# Reading an antibody interface on a sigma-70 family factor, mutation by mutation

The starting design is an antibody Fv modelled against an RNA polymerase sigma factor of the sigma-70 family from Desulforamulus, possibly just one domain of it. Nothing here is measured in a lab: both the structures and the effects of mutations are computed.

Target sequence: MAKHPFFEKVETLLKDYNSMWARVKNLEIDIEQLNAPILRETPEETIEALYFARSLENRSYSFGVVSDRTSNVAVTYRQDNEGINYDFASLRAQDKMMAEAERDNLVRVLKKIDNAIASLTEKEQQIIKSFYIQNLKWFEVAELVMYEERHCKRVRDKALNYMAKIILGFKDTA

Starting Fv: VH: QVQLVQSGAEVKKPGASVKVSCKASGYTSTNYGFHWVRQAPGQRPEWMGWIFPGGGSTKYSQKFQDRVNLTRDTSASTVFMELINLRFEDTAIYYCIRSGRDAPWGQGTLVTVSS VL: EIVLTQSPLSLPVTLGQPASISCRSSQDLSDDDGGTYLNWFQQRPGQSPRRLIYKASERVSGVPDRFSGSGSGTDFTLRISRVEAEDIGVYYCMQSIQLPYTFGQGTRLEIK

Modelled complex:
Amino acid sequence: MAKHPFFEKVETLLKDYNSMWARVKNLEIDIEQLNAPILRETPEETIEALYFARSLENRSYSFGVVSDRTSNVAVTYRQDNEGINYDFASLRAQDKMMAEAERDNLVRVLKKIDNAIASLTEKEQQIIKSFYIQNLKWFEVAELVMYEERHCKRVRDKALNYMAKIILGFKDTA
Amino acid sequence: QVQLVQSGAEVKKPGASVKVSCKASGYTSTNYGFHWVRQAPGQRPEWMGWIFPGGGSTKYSQKFQDRVNLTRDTSASTVFMELINLRFEDTAIYYCIRSGRDAPWGQGTLVTVSS
Amino acid sequence: EIVLTQSPLSLPVTLGQPASISCRSSQDLSDDDGGTYLNWFQQRPGQSPRRLIYKASERVSGVPDRFSGSGSGTDFTLRISRVEAEDIGVYYCMQSIQLPYTFGQGTRLEIK
């Protein structure tokens, strides 16, 4: 059978499946740190903010995150500048938004892959998961599903074609 | 997390045999193959063979195929490596390794062959 | 069987500096599926080897970002961007394209 135009993209996504999930987990750690309240410091003095934006000023702590979802307060020290308090909070909000956008995109892709795998037969799922996700060699995949290697590869090709249709949608009847 | 726990160190005489066990925990061992590798002091690791516990299928290095036998006990989630007709040059640490992405290694079993 | 040749065999390095280890294979390590079956292992003194990199460039979960693998065909490199004290040990490349799996000679990473 002719390969679906998205066949190779699906295979690449499967090869990257584990790396994408690892990236998602790292992004969630980063987002959690950006949500955490900044530890209160005594206003006596001490310039110890170790972020790139580090101008500090002695004044009351009272900042909202632009988003109310966390009710998080960015605490900013500045010796004599009021506008810079919002610059520090704005930088954290931008960093968080960029991390969330990347995480959401990866999760969307991964969920489409998971759904496409779930639409396969049990044997097809075993072959796809064992080869691409668990990185078993073909002689091991063959033992797992009790097929010959050549047959496993043919089943894999049919599965990838079908997954491509699931992910891109069925545009035409062929 | 998968853990591979091997049997303890052994001292053997030339001509004897040794059987090293490797118990897998953390999930079903019948879904993965297991490799055996040895490392003599100061040497690179050397692949000995592979077993798939689900069906009992094995593959052996040509160097060892006459002296090594790989077996399993699926009810105990354990694989075994037996090496017969031991020689001084068989002194090494023997490792079991689960196949796949993370490929966890057992802690190793020192086998010393001395007279 | 496939022969892997590492260089250098001994690599003295200053903490915080980069390190690179080369591995050359006697045969192409790519298969029909486009996978490149070259692995990198770290063996700390007195410990079992652990895999750092698989498929030439894929980092195993939990391996620090300072480790990276590159290369294709027959020539491969492991890079450590900033060497830390815990990185001391012997590094092996291994091919897993065909049985018997074979290892390089090892590269001993030492602090100057």

Numbering runs sequentially along each chain and follows no antibody scheme. Binder residues carry a VH or VL label, and unlabelled numbered residues belong to the target.

The Fv sits mainly on the stretch from Gln134 to Leu144, a short loop and its flanking helices. VH Tyr32 lies against Gln134 and Leu136, while VH Trp50 and VH Phe52 cover Phe139, Glu140, Glu143 and Leu144. Glu140 takes hydrogen bonds from VH Trp50, VH Ser99 and the backbone of VH Gly33. The light chain surrounds Lys137 and reaches toward Lys15 and Arg156.

Each variant is compared with the parent sequence, meaning the best design up to that point.

## 1. VL Tyr101Trp

VL Tyr101, in CDR-L3, only grazes Lys137 and Phe139. For the binder in complex with the target, the tryptophan variant is predicted to be an affinity-neutral change, so the parent stays.

The larger ring finds no steady contact. The tyrosine probably contributes little to begin with, and extra aromatic surface adds nothing unless it meets a partner.

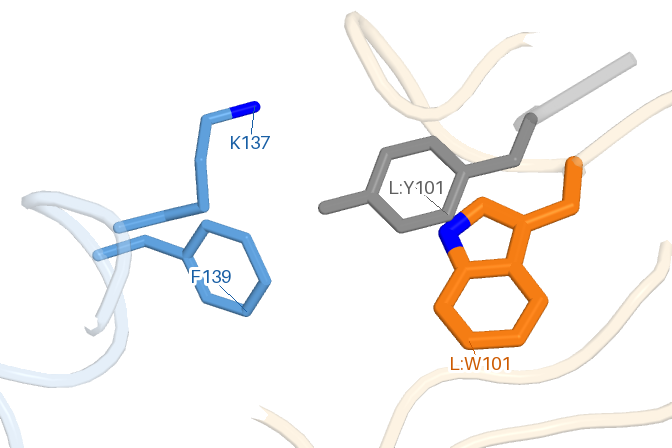
VL Tyr101Trp beside Lys137 and Phe139, with the old side chain in gray, the new one in orange and target residues in blue. Only one of the repeated predictions is pictured each time, with dashes for its possible hydrogen bonds; the discussion ignores those that don't recur across predictions.

## 2. VL Asp33Pro

In CDR-L1, VL Asp33 forms a salt bridge with Arg156, a hydrogen bond to Trp138 and a backbone hydrogen bond to Lys15, though it also sits near the like-charged Glu11. With proline here, the modelled complex seems more loosely bound, and the mutation is dropped.

Only the backbone bond to Lys15 survives. The carboxylate's interactions apparently outweigh any repulsion from Glu11, although proline may also constrain the loop.

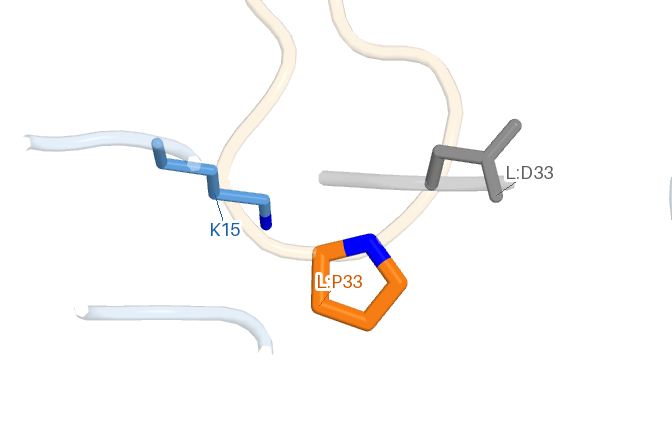
VL Asp33Pro near Lys15, with the old binder superimposed on the new pose.

## 3. VL Tyr54Thr

This framework tyrosine makes only glancing contact with Asn18 and Asn135. The model suggests that threonine leaves affinity for the target higher than before, and this variant becomes the parent sequence.

The threonine has no steady target contact. Elsewhere, VH Asn31 gains a backbone hydrogen bond to Gln134, VH Tyr32 loses its hydrogen bond to that residue, and VL Tyr101 gains one to Lys137. Removing a bulky ring may let the Fv settle differently, but the contacts give no clear explanation.

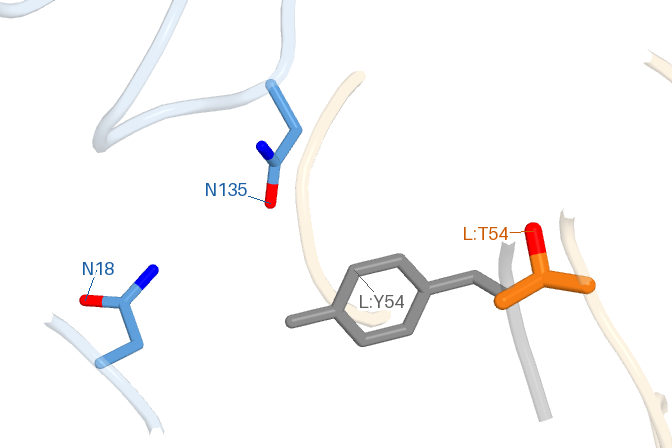
VL Tyr54Thr alongside Asn18 and Asn135.

## 4. VH Ser29Phe and VL Ser96Asp

VH Ser29, in CDR-H1, has no steady target contact, while VL Ser96, in CDR-L3, hydrogen-bonds to Lys137 through its backbone. Together the mutations are predicted to be favorable for binding, and both join VL Tyr54Thr in the parent sequence.

VL Asp96 rests against Lys137 and forms a salt bridge with it, while VL Tyr101 gives up its hydrogen bond there. VH Phe29 makes no steady contact either. The new charge pair is the obvious explanation, but the phenylalanine could help shape its own loop, and neither mutation is tested alone.

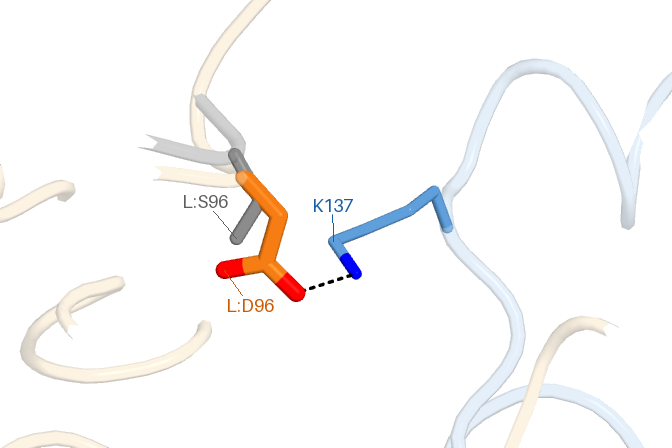
VL Ser96Asp next to Lys137.

## 5. VH Phe52Leu

In the parent, this CDR-H2 ring lies across Glu140, Glu143 and Leu144. With leucine, the binder appears in the prediction to bind the target far less tightly, so phenylalanine stays.

The variant cannot be placed on the target with confidence, which leaves no new contacts to interpret. Leucine is still hydrophobic, so the ring's size and flat shape probably matter against this helix.

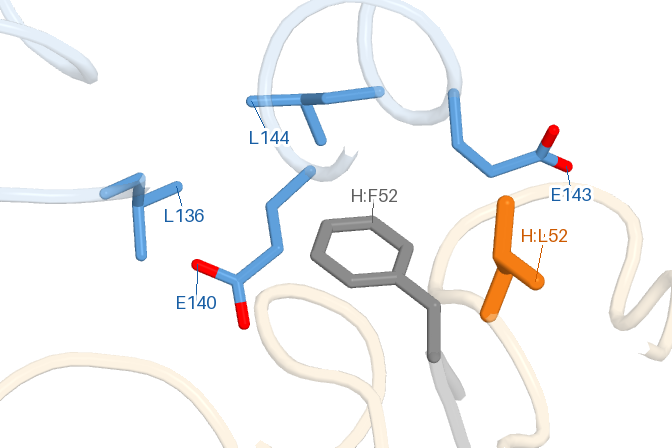
VH Phe52Leu with Leu136, Glu140, Glu143 and Leu144.

## 6. VH Ser99Asn

VH Ser99, in CDR-H3, donates a hydrogen bond to Glu140. In the modelled complex, the asparagine variant is an affinity-reducing change and is not kept.

Asparagine still bonds to Glu140 and now presses against it and Leu136. VH His35 also gains a bond to Glu140. However, the backbone bonds from VH Gly33 to Glu140 and VH Asn31 to Gln134 disappear, as does the contact of VH Tyr32 with Leu136. The longer side chain seems to disturb CDR-H1, at a cost the new contacts do not repay.

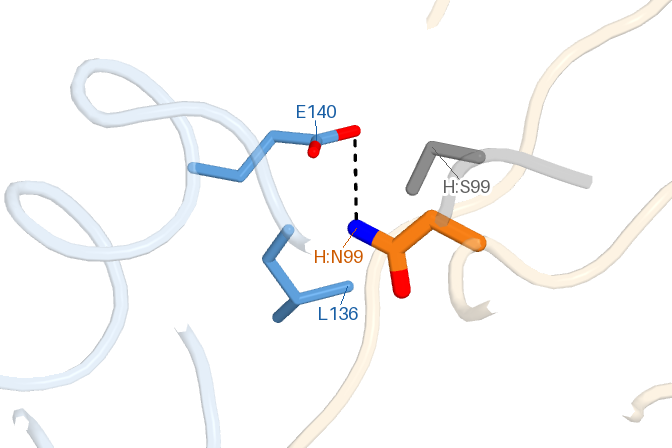
VH Ser99Asn near Leu136 and Glu140.

## 7. VH Gly100Ser and VH Asp102Glu

Both lie in CDR-H3, where VH Gly100 brushes Gln134, Asn135 and Leu136, and VH Asp102 has no steady partner. With this pair, the predicted complex seems more loosely bound, and neither mutation is carried forward.

The serine only skims Gln134 and Leu136, and the glutamate just reaches Gln134. CDR-H1 loses the same contacts as in variant 6. Added bulk near the target loop may be responsible, though the two mutations cannot be separated.

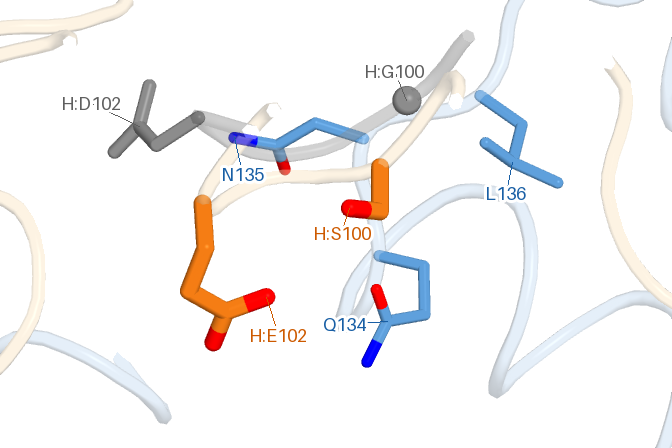
VH Gly100Ser and VH Asp102Glu with Gln134, Asn135 and Leu136.

## 8. VH Trp50Val

This CDR-H2 tryptophan covers Phe139, Glu140 and Glu143, and hydrogen-bonds to Glu140. The model suggests that valine leaves affinity lower than before, so the parent is unchanged.

Valine makes no steady target contact. VH Phe52 trades Glu140 and Leu144 for Phe139, VH Pro53 takes over the vacated contacts, and the VH Gly33 bond to Glu140 is lost. The rearrangement apparently cannot replace an indole, which offers both a broad surface and a hydrogen-bond donor.

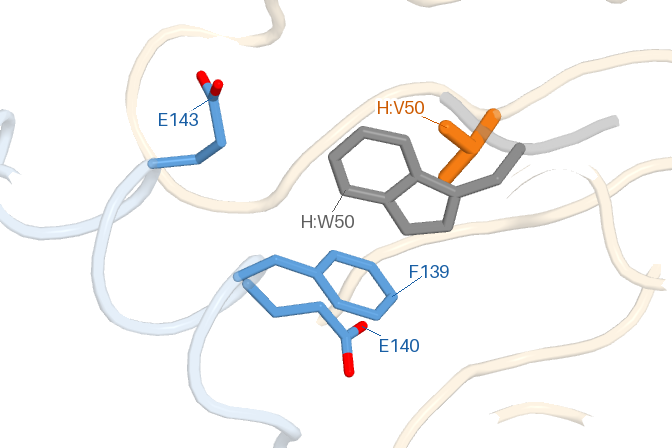
VH Trp50Val facing Phe139, Glu140 and Glu143.

## 9. VH Asn31Ser

VH Asn31, in CDR-H1, bonds to Gln134 through its backbone. Serine is predicted to be neutral for binding, and the parent keeps asparagine.

The backbone bond persists. Since it does not use the side-chain amide, shortening the residue plausibly costs little.

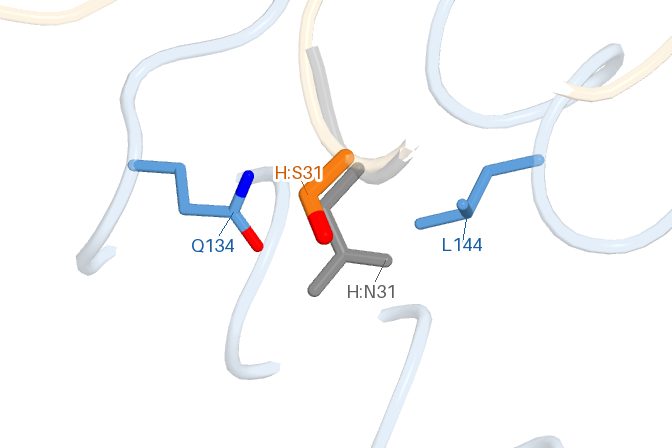
VH Asn31Ser near Gln134 and Leu144.

## 10. VH Asn31Thr

The same asparagine, with its main-chain link to Gln134, now becomes a beta-branched residue. With threonine, the modelled binder appears to bind the target about as tightly, and the parent stands.

The link is again intact, suggesting that branching next to the backbone does not upset this part of the loop.

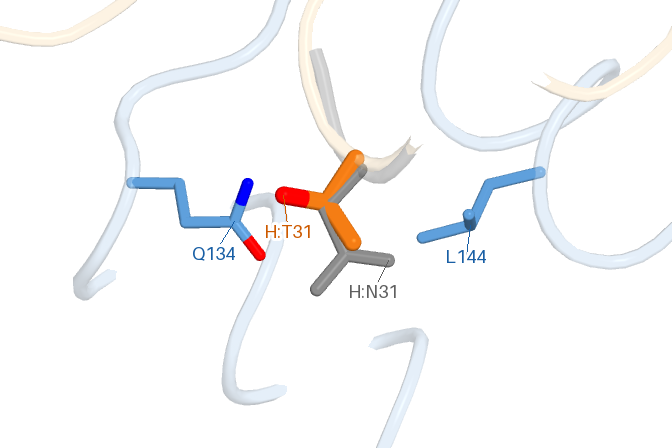
VH Asn31Thr shown with Gln134 and Leu144.

## 11. VH Ser57Val

VH Ser57, in CDR-H2, touches Glu143 and hydrogen-bonds to it. The valine variant is computed to be an affinity-neutral change and is not adopted.

Valine keeps the contact without the hydrogen bond, and VH Trp50 loses touch with Glu143. The serine's bond seems dispensable, perhaps because water can satisfy the carboxylate just as well.

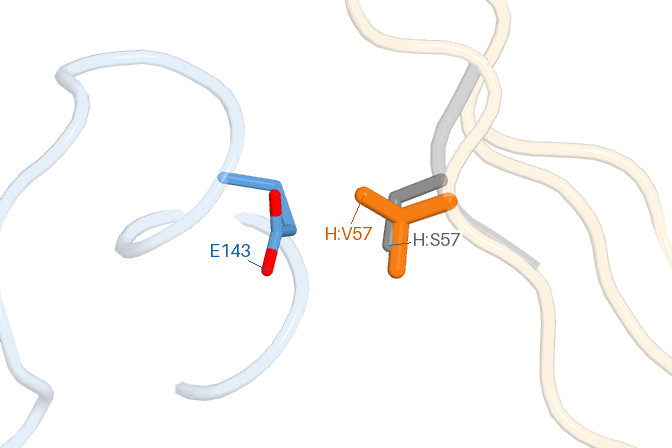
VH Ser57Val beside Glu143.

## 12. VH Ser57Ala and VH Gly100Pro

Here the serine bonded to Glu143 changes along with the glycine that skims Gln134, Asn135 and Leu136. With both mutations, the modelled complex seems far more loosely bound, and both are discarded.

Alanine still touches Glu143, and proline leans on Leu136. The VH Gly33 bond to Glu140 is lost, along with the backbone-to-backbone bond between VH Arg101 and Gln134. Because valine is tolerated at VH position 57, proline is the likelier cause: its ring restricts the backbone right beside VH Arg101. Still, no variant isolates it.

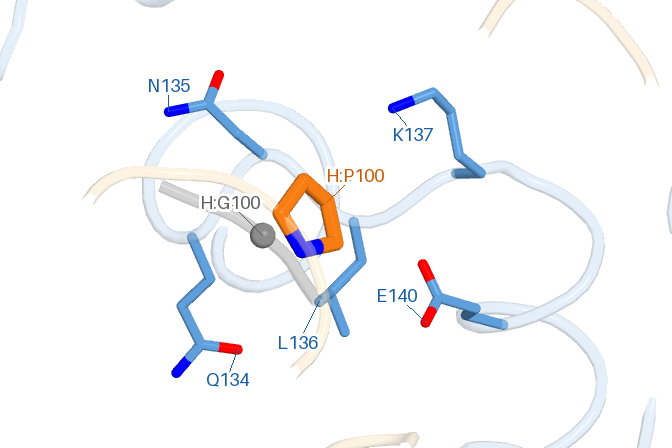
VH Gly100Pro with Gln134, Asn135, Leu136, Lys137 and Glu140.

## 13. VH Ser57Tyr and VL Tyr37Asp

VH Ser57 bonds to Glu143, and VL Tyr37, in CDR-L1, lies against Lys137. The model suggests that this pair leaves affinity about where it was, so the parent remains.

VH Tyr57 rests on Glu143 without a hydrogen bond, and VL Asp37 forms a salt bridge with Lys137. VL Asp32 gains a salt bridge to Lys153, but VL Lys55 now sits near the like-charged Lys137. Gains and losses may cancel, or another acid may add little when VL Asp96 already pairs with that lysine.

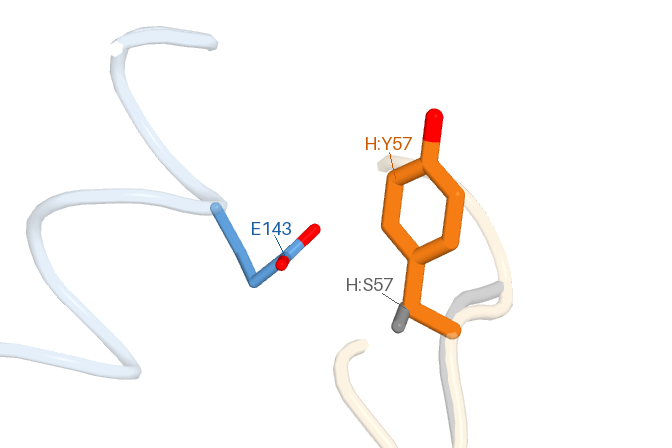
VH Ser57Tyr next to Glu143.

## 14. VL Tyr37Gln

The ring lying against Lys137 is now the only residue changed. Glutamine is expected to be neutral for binding and is not carried forward.

It hydrogen-bonds to Lys137, as does the backbone of VL Asp96. VL Asp33 picks up Phe131 and loses its backbone bond to Lys15. A polar contact with Lys137 seems to serve about as well as aromatic packing here.

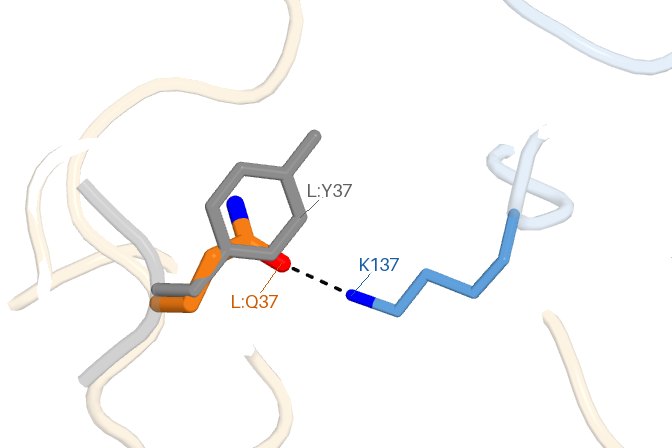
VL Tyr37Gln beside Lys137.

## 15. VH Asn31Asp

This puts a negative charge on the residue whose backbone bonds to Gln134. With aspartate, the binder appears in the model to bind just as tightly, leaving the parent unchanged.

The backbone bond holds, as it does with serine and threonine. The position seems to work through its main chain, at least for these small polar residues.

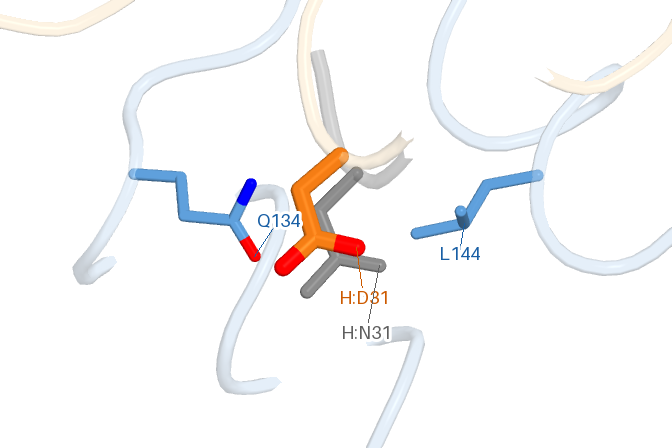
VH Asn31Asp with Gln134 and Leu144.

## 16. VH Phe52Lys

The ring spanning Glu140, Glu143 and Leu144 gives way to a flexible, positively charged chain. The lysine variant is predicted to be a strongly affinity-reducing change and is dropped.

Lysine does form a salt bridge with Glu143, but it no longer covers Glu140 or Leu144, and the pose shifts. Both VH Gly33 and VH Trp50 lose their bonds to Glu140, and VH Tyr32 leaves Leu136. As with leucine, the likely problem is the missing ring, for which a complementary charge does not compensate.

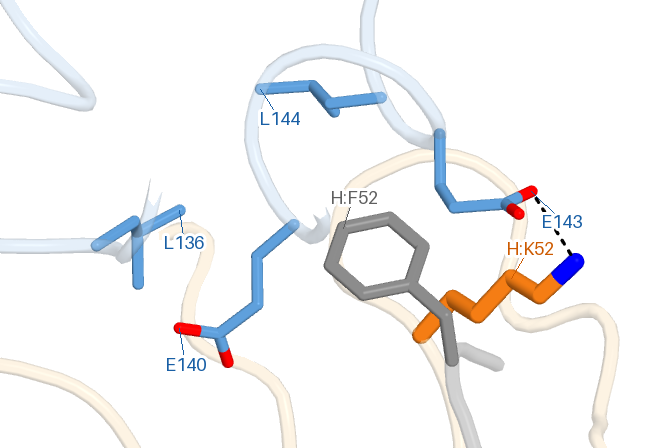
VH Phe52Lys shown with Leu136, Glu140, Glu143 and Leu144.

## What this target wants from a binder

The best design is variant 4, carrying VL Tyr54Thr, VH Ser29Phe and VL Ser96Asp. It is predicted to bind far better than the starting Fv, with a confidently modelled interface.

Final Fv: VH: QVQLVQSGAEVKKPGASVKVSCKASGYTFTNYGFHWVRQAPGQRPEWMGWIFPGGGSTKYSQKFQDRVNLTRDTSASTVFMELINLRFEDTAIYYCIRSGRDAPWGQGTLVTVSS VL: EIVLTQSPLSLPVTLGQPASISCRSSQDLSDDDGGTYLNWFQQRPGQSPRRLITKASERVSGVPDRFSGSGSGTDFTLRISRVEAEDIGVYYCMQDIQLPYTFGQGTRLEIK

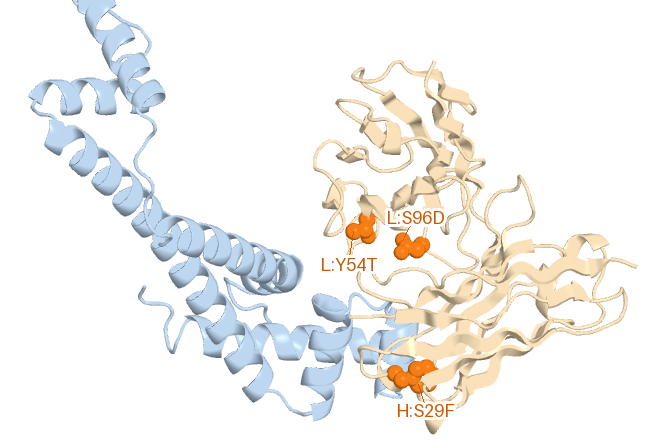
The whole final complex, with the target in pale blue, the binder in pale orange and the side chains that differ from the start as orange spheres.

The predictions favor large aromatics over the helix from Phe139 to Leu144, specifically VH Trp50 and VH Phe52. They also favor a small donor at VH position 99 and retaining VH Gly100, though that glycine is only changed in pairs. The backbone bond from VH Gly33 to Glu140 is worth watching, since every variant seen to lose it fares worse.

On the light chain, the predictions favor aspartate at VL position 33, which faces Lys153 and Arg156 in the final model, and threonine over tyrosine at VL position 54. Aspartate at VL position 96 suits Lys137, although its benefit cannot be separated from that of VH Phe29. VH positions 31 and 57 and VL positions 37 and 101 show some tolerance for substitution but no gain.

The computed results argue against shrinking the central aromatics, crowding CDR-H3, placing proline in the contacting loops at the sites tried, or trading a well-seated ring for a salt bridge at VH position 52.